# Reshaping a minibinder for a putative gamma-glutamylcyclotransferase

The target, a putative gamma-glutamylcyclotransferase from Verrucomicrobiales: MHHSDQLFTYGTLTFNEVMFHLIGRQVFSEKAIVRGYSSFILKGKNFPGLRINKTNSLTKGVLYTGLKDSDWEILDQFEDSFYQREVLSIKLEDGSTREAFTYVIRSENYSILSQHEWNSDYFEEKFLDSYLNMILGFNKN

The starting binder, 92 residues long: HSDIDELMSQLNDAKKEVRALLEKAAEGDTDDDSRERAESVMNFLKRFMQFVNEAVGGSNDEEEKRRLLVIAFIANQLAWQLQFLLDDLDDD

Computed backbone of the complex, before any changes:
Amino acid sequence: MHHSDQLFTYGTLTFNEVMFHLIGRQVFSEKAIVRGYSSFILKGKNFPGLRINKTNSLTKGVLYTGLKDSDWEILDQFEDSFYQREVLSIKLEDGSTREAFTYVIRSENYSILSQHEWNSDYFEEKFLDSYLNMILGFNKN
Amino acid sequence: HSDIDELMSQLNDAKKEVRALLEKAAEGDTDDDSRERAESVMNFLKRFMQFVNEAVGGSNDEEEKRRLLVIAFIANQLAWQLQFLLDDLDDD
């Protein structure tokens, strides 16, 4: 399938080091956006969920390419059951369009989303070091 | 059936409990039991992580170590999520 090895990310996996430690190798990545979707912070968490929104809504993220079948098992295990994999139309910086799998919030779980939009710069500034220290602690020593 | 499969099963049980706690919080339905349940799951995750770390250190199989490290990664993220819930409960 055209999208079978491609994943659009908009949360913690947009940070290549996070993806590297989850998958166990470098995966080709490039900046991308999705239109018609918004990313909101989950209530009580510092993680986002993506949901359909106004047609002029835009969510920035990263497109990963070259994922193996075994990677999807890891990703499905990593993502909570709040999410489902859907194929979305993703736009790259060069204007080209790709179809990619994306983990979106299931409509029956929209109530777990806050009204605060996800902000990757804010997460990077406030939480990324703490997050990386937690996940990297297993790889030290 | 392996030790890895058993660890994945325990991790999935913890994910279900955290999901239930988050659903109650999203509905504004938290109470004293919510805090106790969240603390119980956090204590489980801490012990689980210690066991997984020891299993990594004791393993001579690189594929087994790789699978254990993925389990540890997921468990740590779950604990990280749960900590924010616990912090939110403490603020109220």

The target's site combines nonpolar helical residues, including Leu22, Phe78, Tyr131, Met134 and Ile135, with loops spanning Lys43 to Phe47 and Glu79 to Phe82. The binder meets it mainly with helices 1 and 3. Every structure here, and every gain, loss or tie, comes from computation rather than measurement.

Each round makes replacements in the template, the best design so far, and is compared with it.

## Round 1: W80Y and F84N

What do two smaller side chains do on binder helix 3?

Prediction: The pair is expected to be harmless. Tyr80 keeps the target's Phe47, Tyr131 and Met134 but loses tryptophan's reach to Asn46, Phe123 and Phe127. Asn84 gives up packing on target Phe127 and only grazes the nearby loop. Those outer contacts may be dispensable, or offset by new ones elsewhere. The template stays.

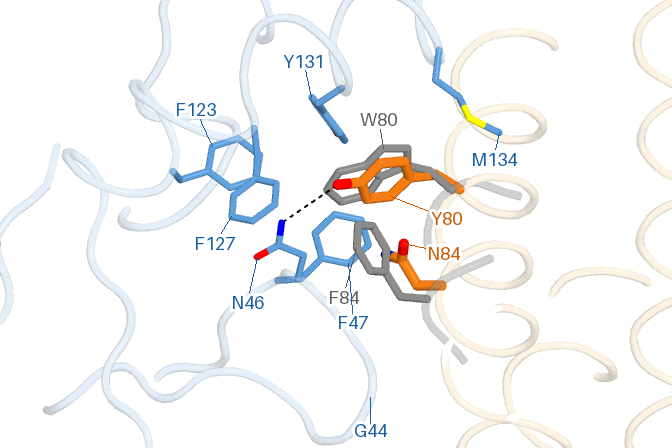
W80Y and F84N near target Phe47, Phe127 and Tyr131, with old side chains gray, new ones orange and target residues blue. In every panel, a dashed line is a polar contact in that particular model; the description keeps to bonds found in a majority of the models.

## Round 2: N12L, R19N and W80Y

What if Tyr80 comes with two replacements on helix 1?

Prediction: The design ranks about level, leaving the template unchanged. Leu12, like the asparagine before it, only brushes target Gln77. Asn19 trades arginine's contacts with target Ser81 and Phe82 for a hydrogen bond to Asp80. Tyr80 again holds the target's Tyr131 and Met134, suggesting that a single ring can serve here.

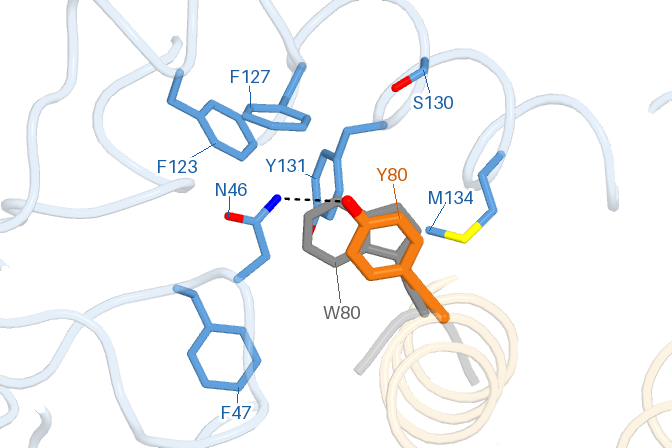
W80Y beside target Asn46, Tyr131 and Met134.

## Round 3: A26K

How does lysine fare in place of alanine on helix 1?

Prediction: It is expected to hurt, and Ala26 stays. Both side chains pack against target Lys43, so the contacts alone don't explain the drop. Putting one positive charge beside another is a plausible cause.

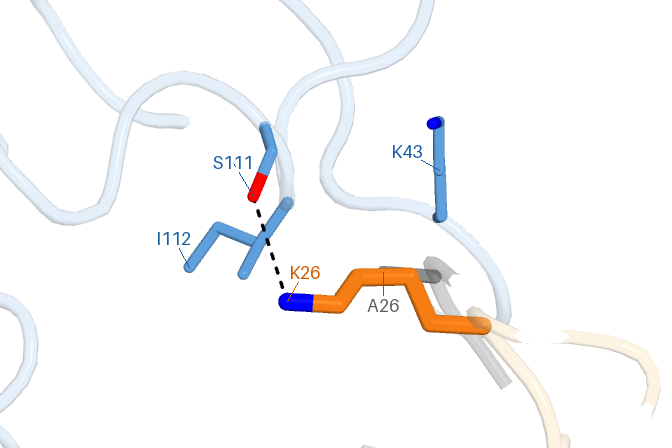
A26K near target Lys43, Ser111 and Ile112.

## Round 4: N53Q, V70A and F73K

What follows from one replacement on helix 2 and two on helix 3?

Prediction: The trio ranks far lower and is set aside. No reliable pose emerges. In the template, Asn53 rests on target Phe138, Val70 on Ile74, and Phe73 on His21, Leu22, Phe78 and Ile135. A charge in that largely nonpolar pocket seems costly, though any of the three could contribute.

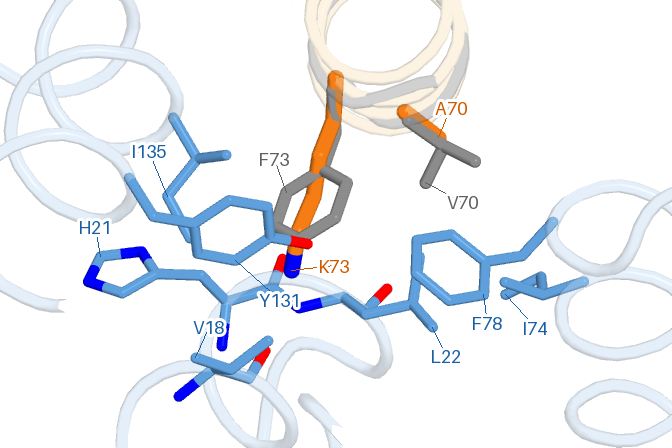
F73K and V70A, laid onto the template's pose, near target Leu22, Ile74, Phe78 and Ile135.

## Round 5: M49Q and F84Y

Does added polarity on helices 2 and 3 matter?

Prediction: These replacements are predicted to be neutral, and neither is kept. Gln49 packs on target Phe138 as methionine does. Tyr84 leaves target Phe127 and only skims Gly44, while binder Asn76 gains hydrogen bonds to the target backbone. As in round 1, Phe84 appears replaceable.

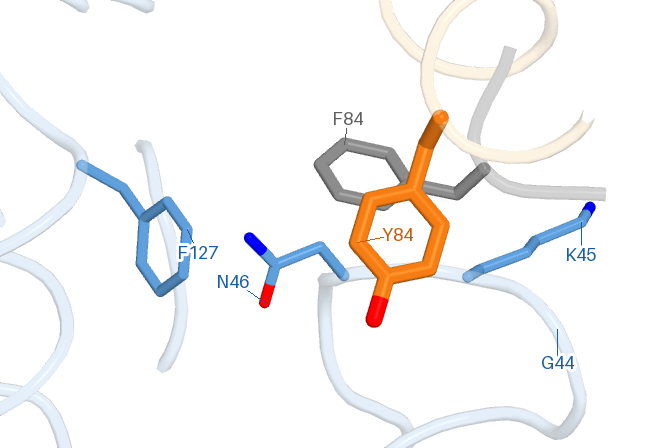
F84Y near target Gly44 and Phe127.

## Round 6: I74M

Can methionine stand in for isoleucine on helix 3?

Prediction: I74M is predicted to destabilize the complex, so isoleucine remains. Both residues lie against target Gln77 and Phe78, though binder Trp80 loses touch with target Phe123. The cause is unclear, but the stiffer, branched isoleucine may fit better than a flexible chain.

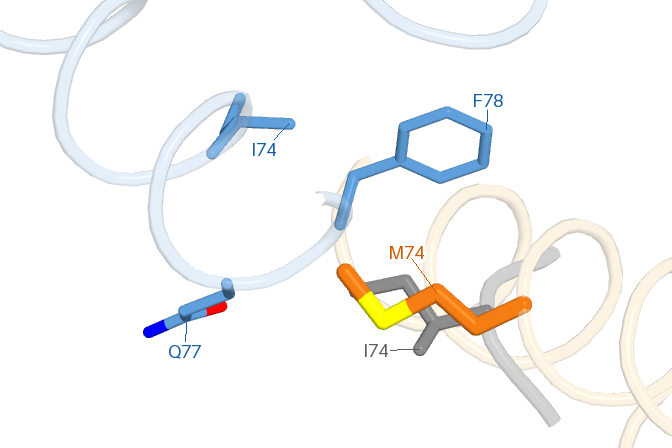
I74M against target Ile74, Gln77 and Phe78.

## Round 7: K15W and R66K

What happens when basic residues on helices 1 and 3 are replaced?

Prediction: The pair is expected to hurt badly and is dropped. Its docking is too uncertain to read. The template's Lys15 hydrogen-bonds to the backbone of target Gln77, and its Arg66 to that of Leu22 and Ile23. Tryptophan and lysine may fail to reproduce those bonds, but their effects can't be separated.

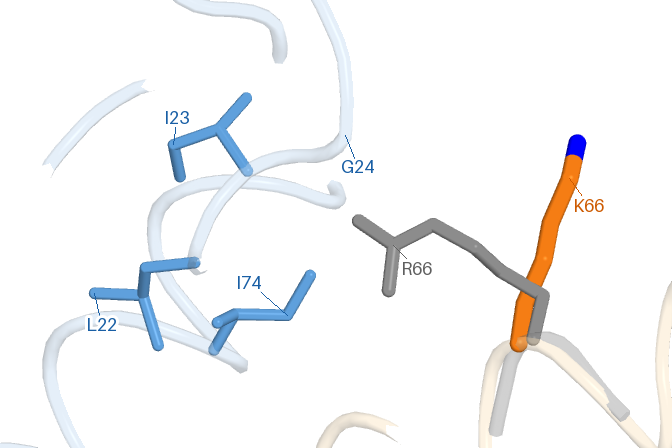
R66K, laid onto the template's pose, near target Leu22, Ile23 and Gly24.

## Round 8: R19S and F73H

How do serine on helix 1 and histidine on helix 3 fare together?

Prediction: They rank much lower, and the template stands. Without a dependable pose, only the old contacts offer clues. Serine probably lacks Arg19's reach to target Ser81 and Phe82, while histidine brings polarity to Phe73's pocket. Since Arg19 is replaceable in round 2, suspicion leans toward F73H.

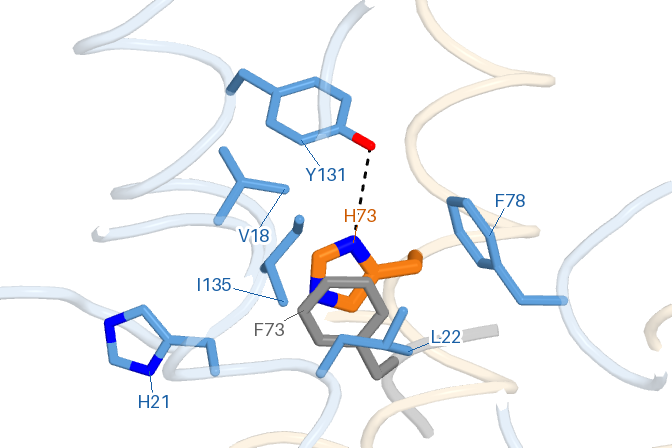
F73H near target His21, Leu22, Phe78 and Ile135.

## Round 9: A26H, R66F and A72Q

What does added bulk or aromatic character do on helices 1 and 3?

Prediction: The combination is predicted to be harmful and is not kept. Its placement on the target is uncertain. Histidine and glutamine replace alanines that sit against target Lys43 and Phe138, so crowding is possible. Phenylalanine also cannot make Arg66's hydrogen bonds to the target backbone.

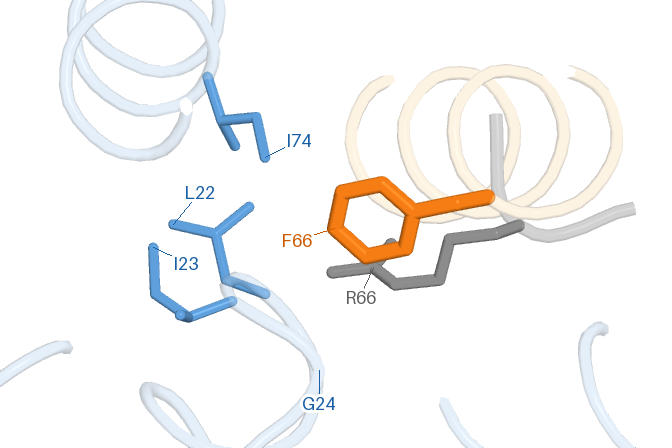
R66F near target Leu22, Ile23 and Gly24.

## Round 10: A25Y, Q77H and F84W

What comes of new rings at one position on helix 1 and two on helix 3?

Prediction: This design ranks far higher and becomes the template. Ala25 has no steady partner, whereas Tyr25 lies on target Lys43 and Gly44. His77 preserves glutamine's packing on target Phe47, Phe78 and Tyr131, along with the hydrogen bond to Tyr131.

Trp84 retains target Phe127, spreads over Gly44, Lys45 and Asn46, and hydrogen-bonds to the Lys45 backbone, which phenylalanine's ring cannot do. Binder Leu85 also engages target Gly44. Better coverage of this loop probably helps, though the credit belongs to the three replacements together.

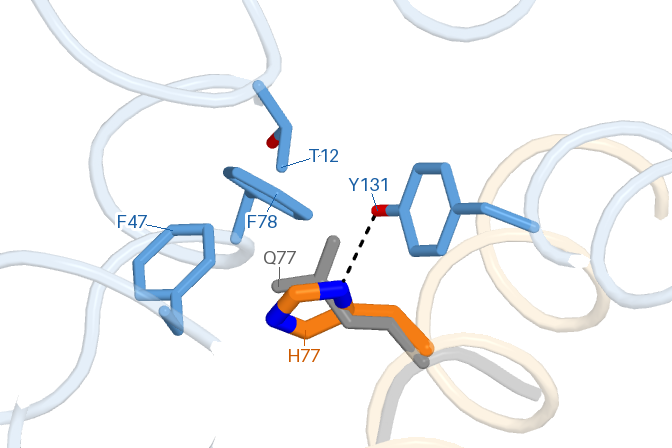
Q77H among target Phe47, Phe78 and Tyr131.

## Round 11: R19P

How does proline behave within helix 1?

Prediction: It is expected to hurt, so Arg19 stays. Arginine's contacts with target Ser81 and Phe82 vanish, and Pro19 only grazes Lys45. The binder's Leu22, Tyr25 and Ala26 lose contacts too. Proline lacks the backbone NH that a helix uses for hydrogen bonding, so it may distort this whole stretch.

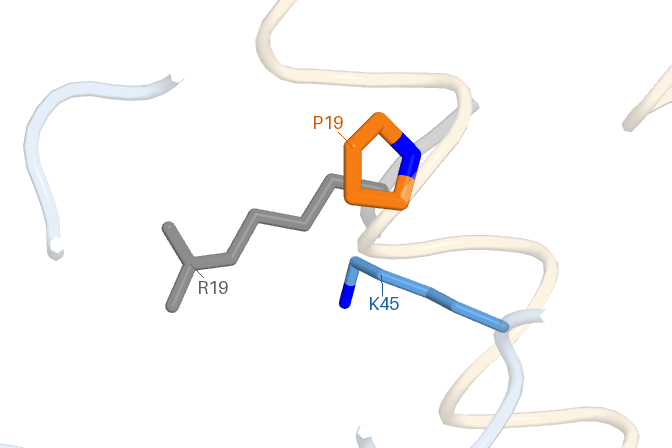
R19P near target Lys45, with the template binder laid onto the new pose.

## Round 12: L22V and W80F

What is the effect of trimming hydrophobic residues on helices 1 and 3?

Prediction: The pair is predicted to stabilize the complex, and both enter the template. Val22 keeps leucine's contact with target Lys45 but not Phe82. Phe80 holds the target's Tyr131 and Met134 while releasing Phe123, Phe127 and Ser130. Binder Gln81 gains a hydrogen bond to the target's Asn46 backbone, though other loop contacts fade. Smaller side chains may let the helices settle more comfortably.

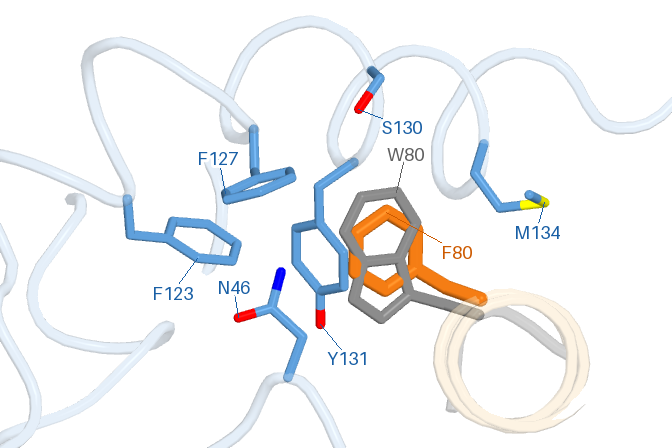
W80F near target Phe127, Tyr131 and Met134.

## Round 13: V22L and L85K

What if leucine returns to helix 1 while helix 3 takes a lysine?

Prediction: The result ranks far lower, and the template is retained. Leu22 packs on target Lys45 as valine does, and Lys85, like leucine, only skims Gly44. However, binder Arg19 and Glu23 lose their packing on target Phe82. Extra bulk at 22 might shift helix 1, or Lys85 might be repelled by the loop's lysines.

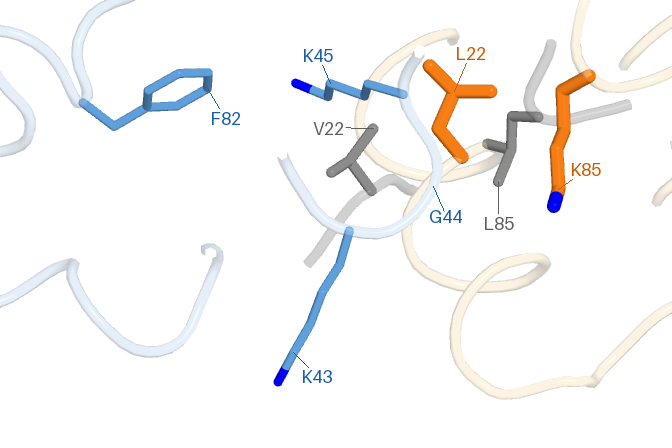
V22L and L85K near target Lys43, Gly44, Lys45 and Phe82.

## Round 14: R19V

How does valine compare with arginine on helix 1?

Prediction: R19V is expected to help and joins the template. Arg19 forms a salt bridge with target Asp80, hydrogen-bonds to Ser81 and packs on Ser81 and Phe82. Val19 simply packs against Asp80 and Phe82. Exposed polar bonds compete with water, so compact nonpolar packing may be worth more here, provided the helix stays regular, as it may not with proline.

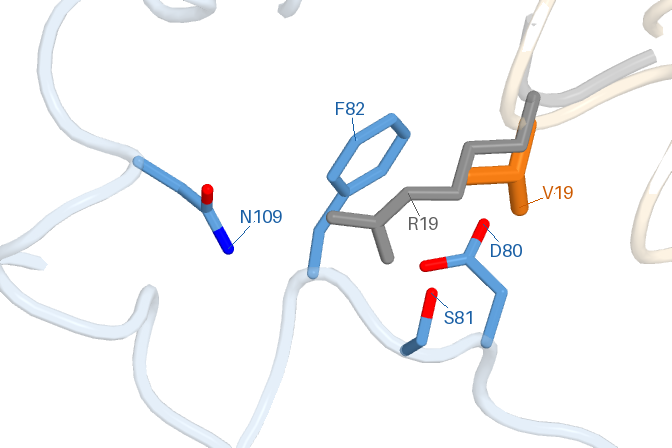
R19V beside target Asp80, Ser81 and Phe82.

## Round 15: K15R and N76H

What do larger polar residues do on helices 1 and 3?

Prediction: Together they are predicted to be harmful, and neither is adopted. Arg15 keeps lysine's bond to the target's Gln77 backbone, swaps Glu79 for Phe78 and forms a salt bridge with Asp80. His76 keeps asparagine's contacts with target Met134 and Ile135 and adds Phe138. Binder Val19 loses target Asp80, but otherwise the contacts offer little explanation.

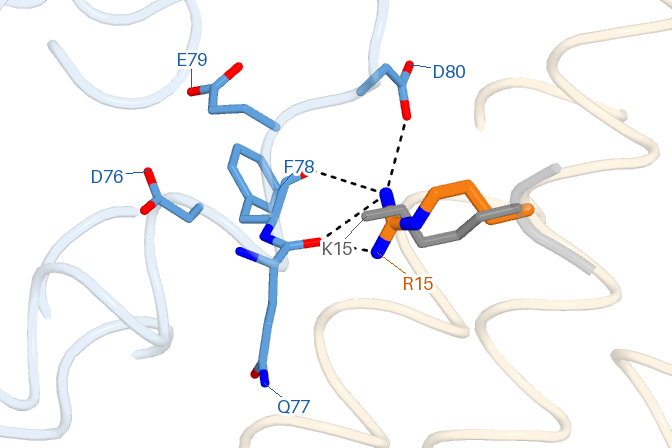
K15R near target Gln77, Phe78, Glu79 and Asp80.

## Round 16: G57A, F73V and Q81E

How does alanine on helix 2 combine with valine and glutamate on helix 3?

Prediction: The trio ranks lower and is left out. Position 57 has no steady target contact either way. Val73 retains target Leu22 and Ile135 but loses Val18, His21 and Phe78, probably underfilling the pocket. Glu81 gains a salt bridge with target Lys45, yet loses glutamine's bond to the Asn46 backbone and approaches the like-charged Asp80.

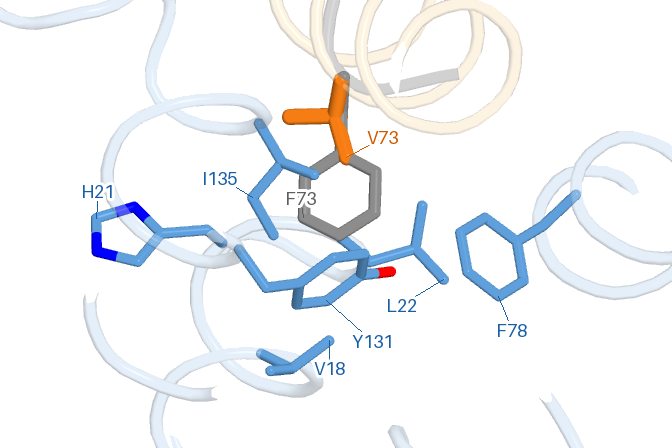
F73V near target Val18, His21, Leu22, Phe78 and Ile135.

## The resulting design

The best design comes from round 14 and carries R19V, L22V, A25Y, Q77H, W80F and F84W. It ranks far above the start, with a confidently predicted interface.

Its sequence: HSDIDELMSQLNDAKKEVVALVEKYAEGDTDDDSRERAESVMNFLKRFMQFVNEAVGGSNDEEEKRRLLVIAFIANHLAFQLQWLLDDLDDD

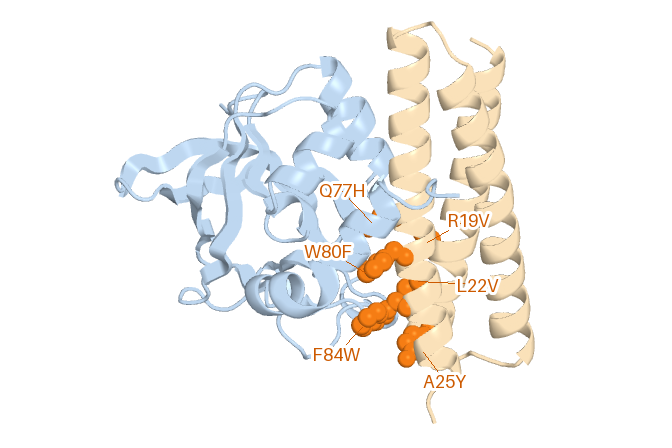
The final complex, with the target pale blue, the binder pale orange and side chains that differ from the start as orange spheres.

## What this target wants

On binder helix 3, the predictions favor a large nonpolar ring at 73, facing target Leu22, Phe78 and Ile135, with branched Ile74 alongside. Every design replacing Phe73 ranks lower, though each carries other changes too. They also favor a hydrogen-bonding residue at 77 and a phenyl ring at 80, both against target Tyr131. Binder Asn76 and Gln81 supply hydrogen bonds to the target backbone, while Trp84 and helix 1's Tyr25 cover the loop around target Gly44.

Elsewhere on helix 1, the predictions favor Lys15 for bonding to the target backbone, compact valines at 19 and 22 near target Phe82, and a small Ala26. They disfavor proline at 19, lysine at 26 and methionine at 74. More tentatively, they warn against lysine at 85, replacing Arg66, or assuming that an extra salt bridge means a better design.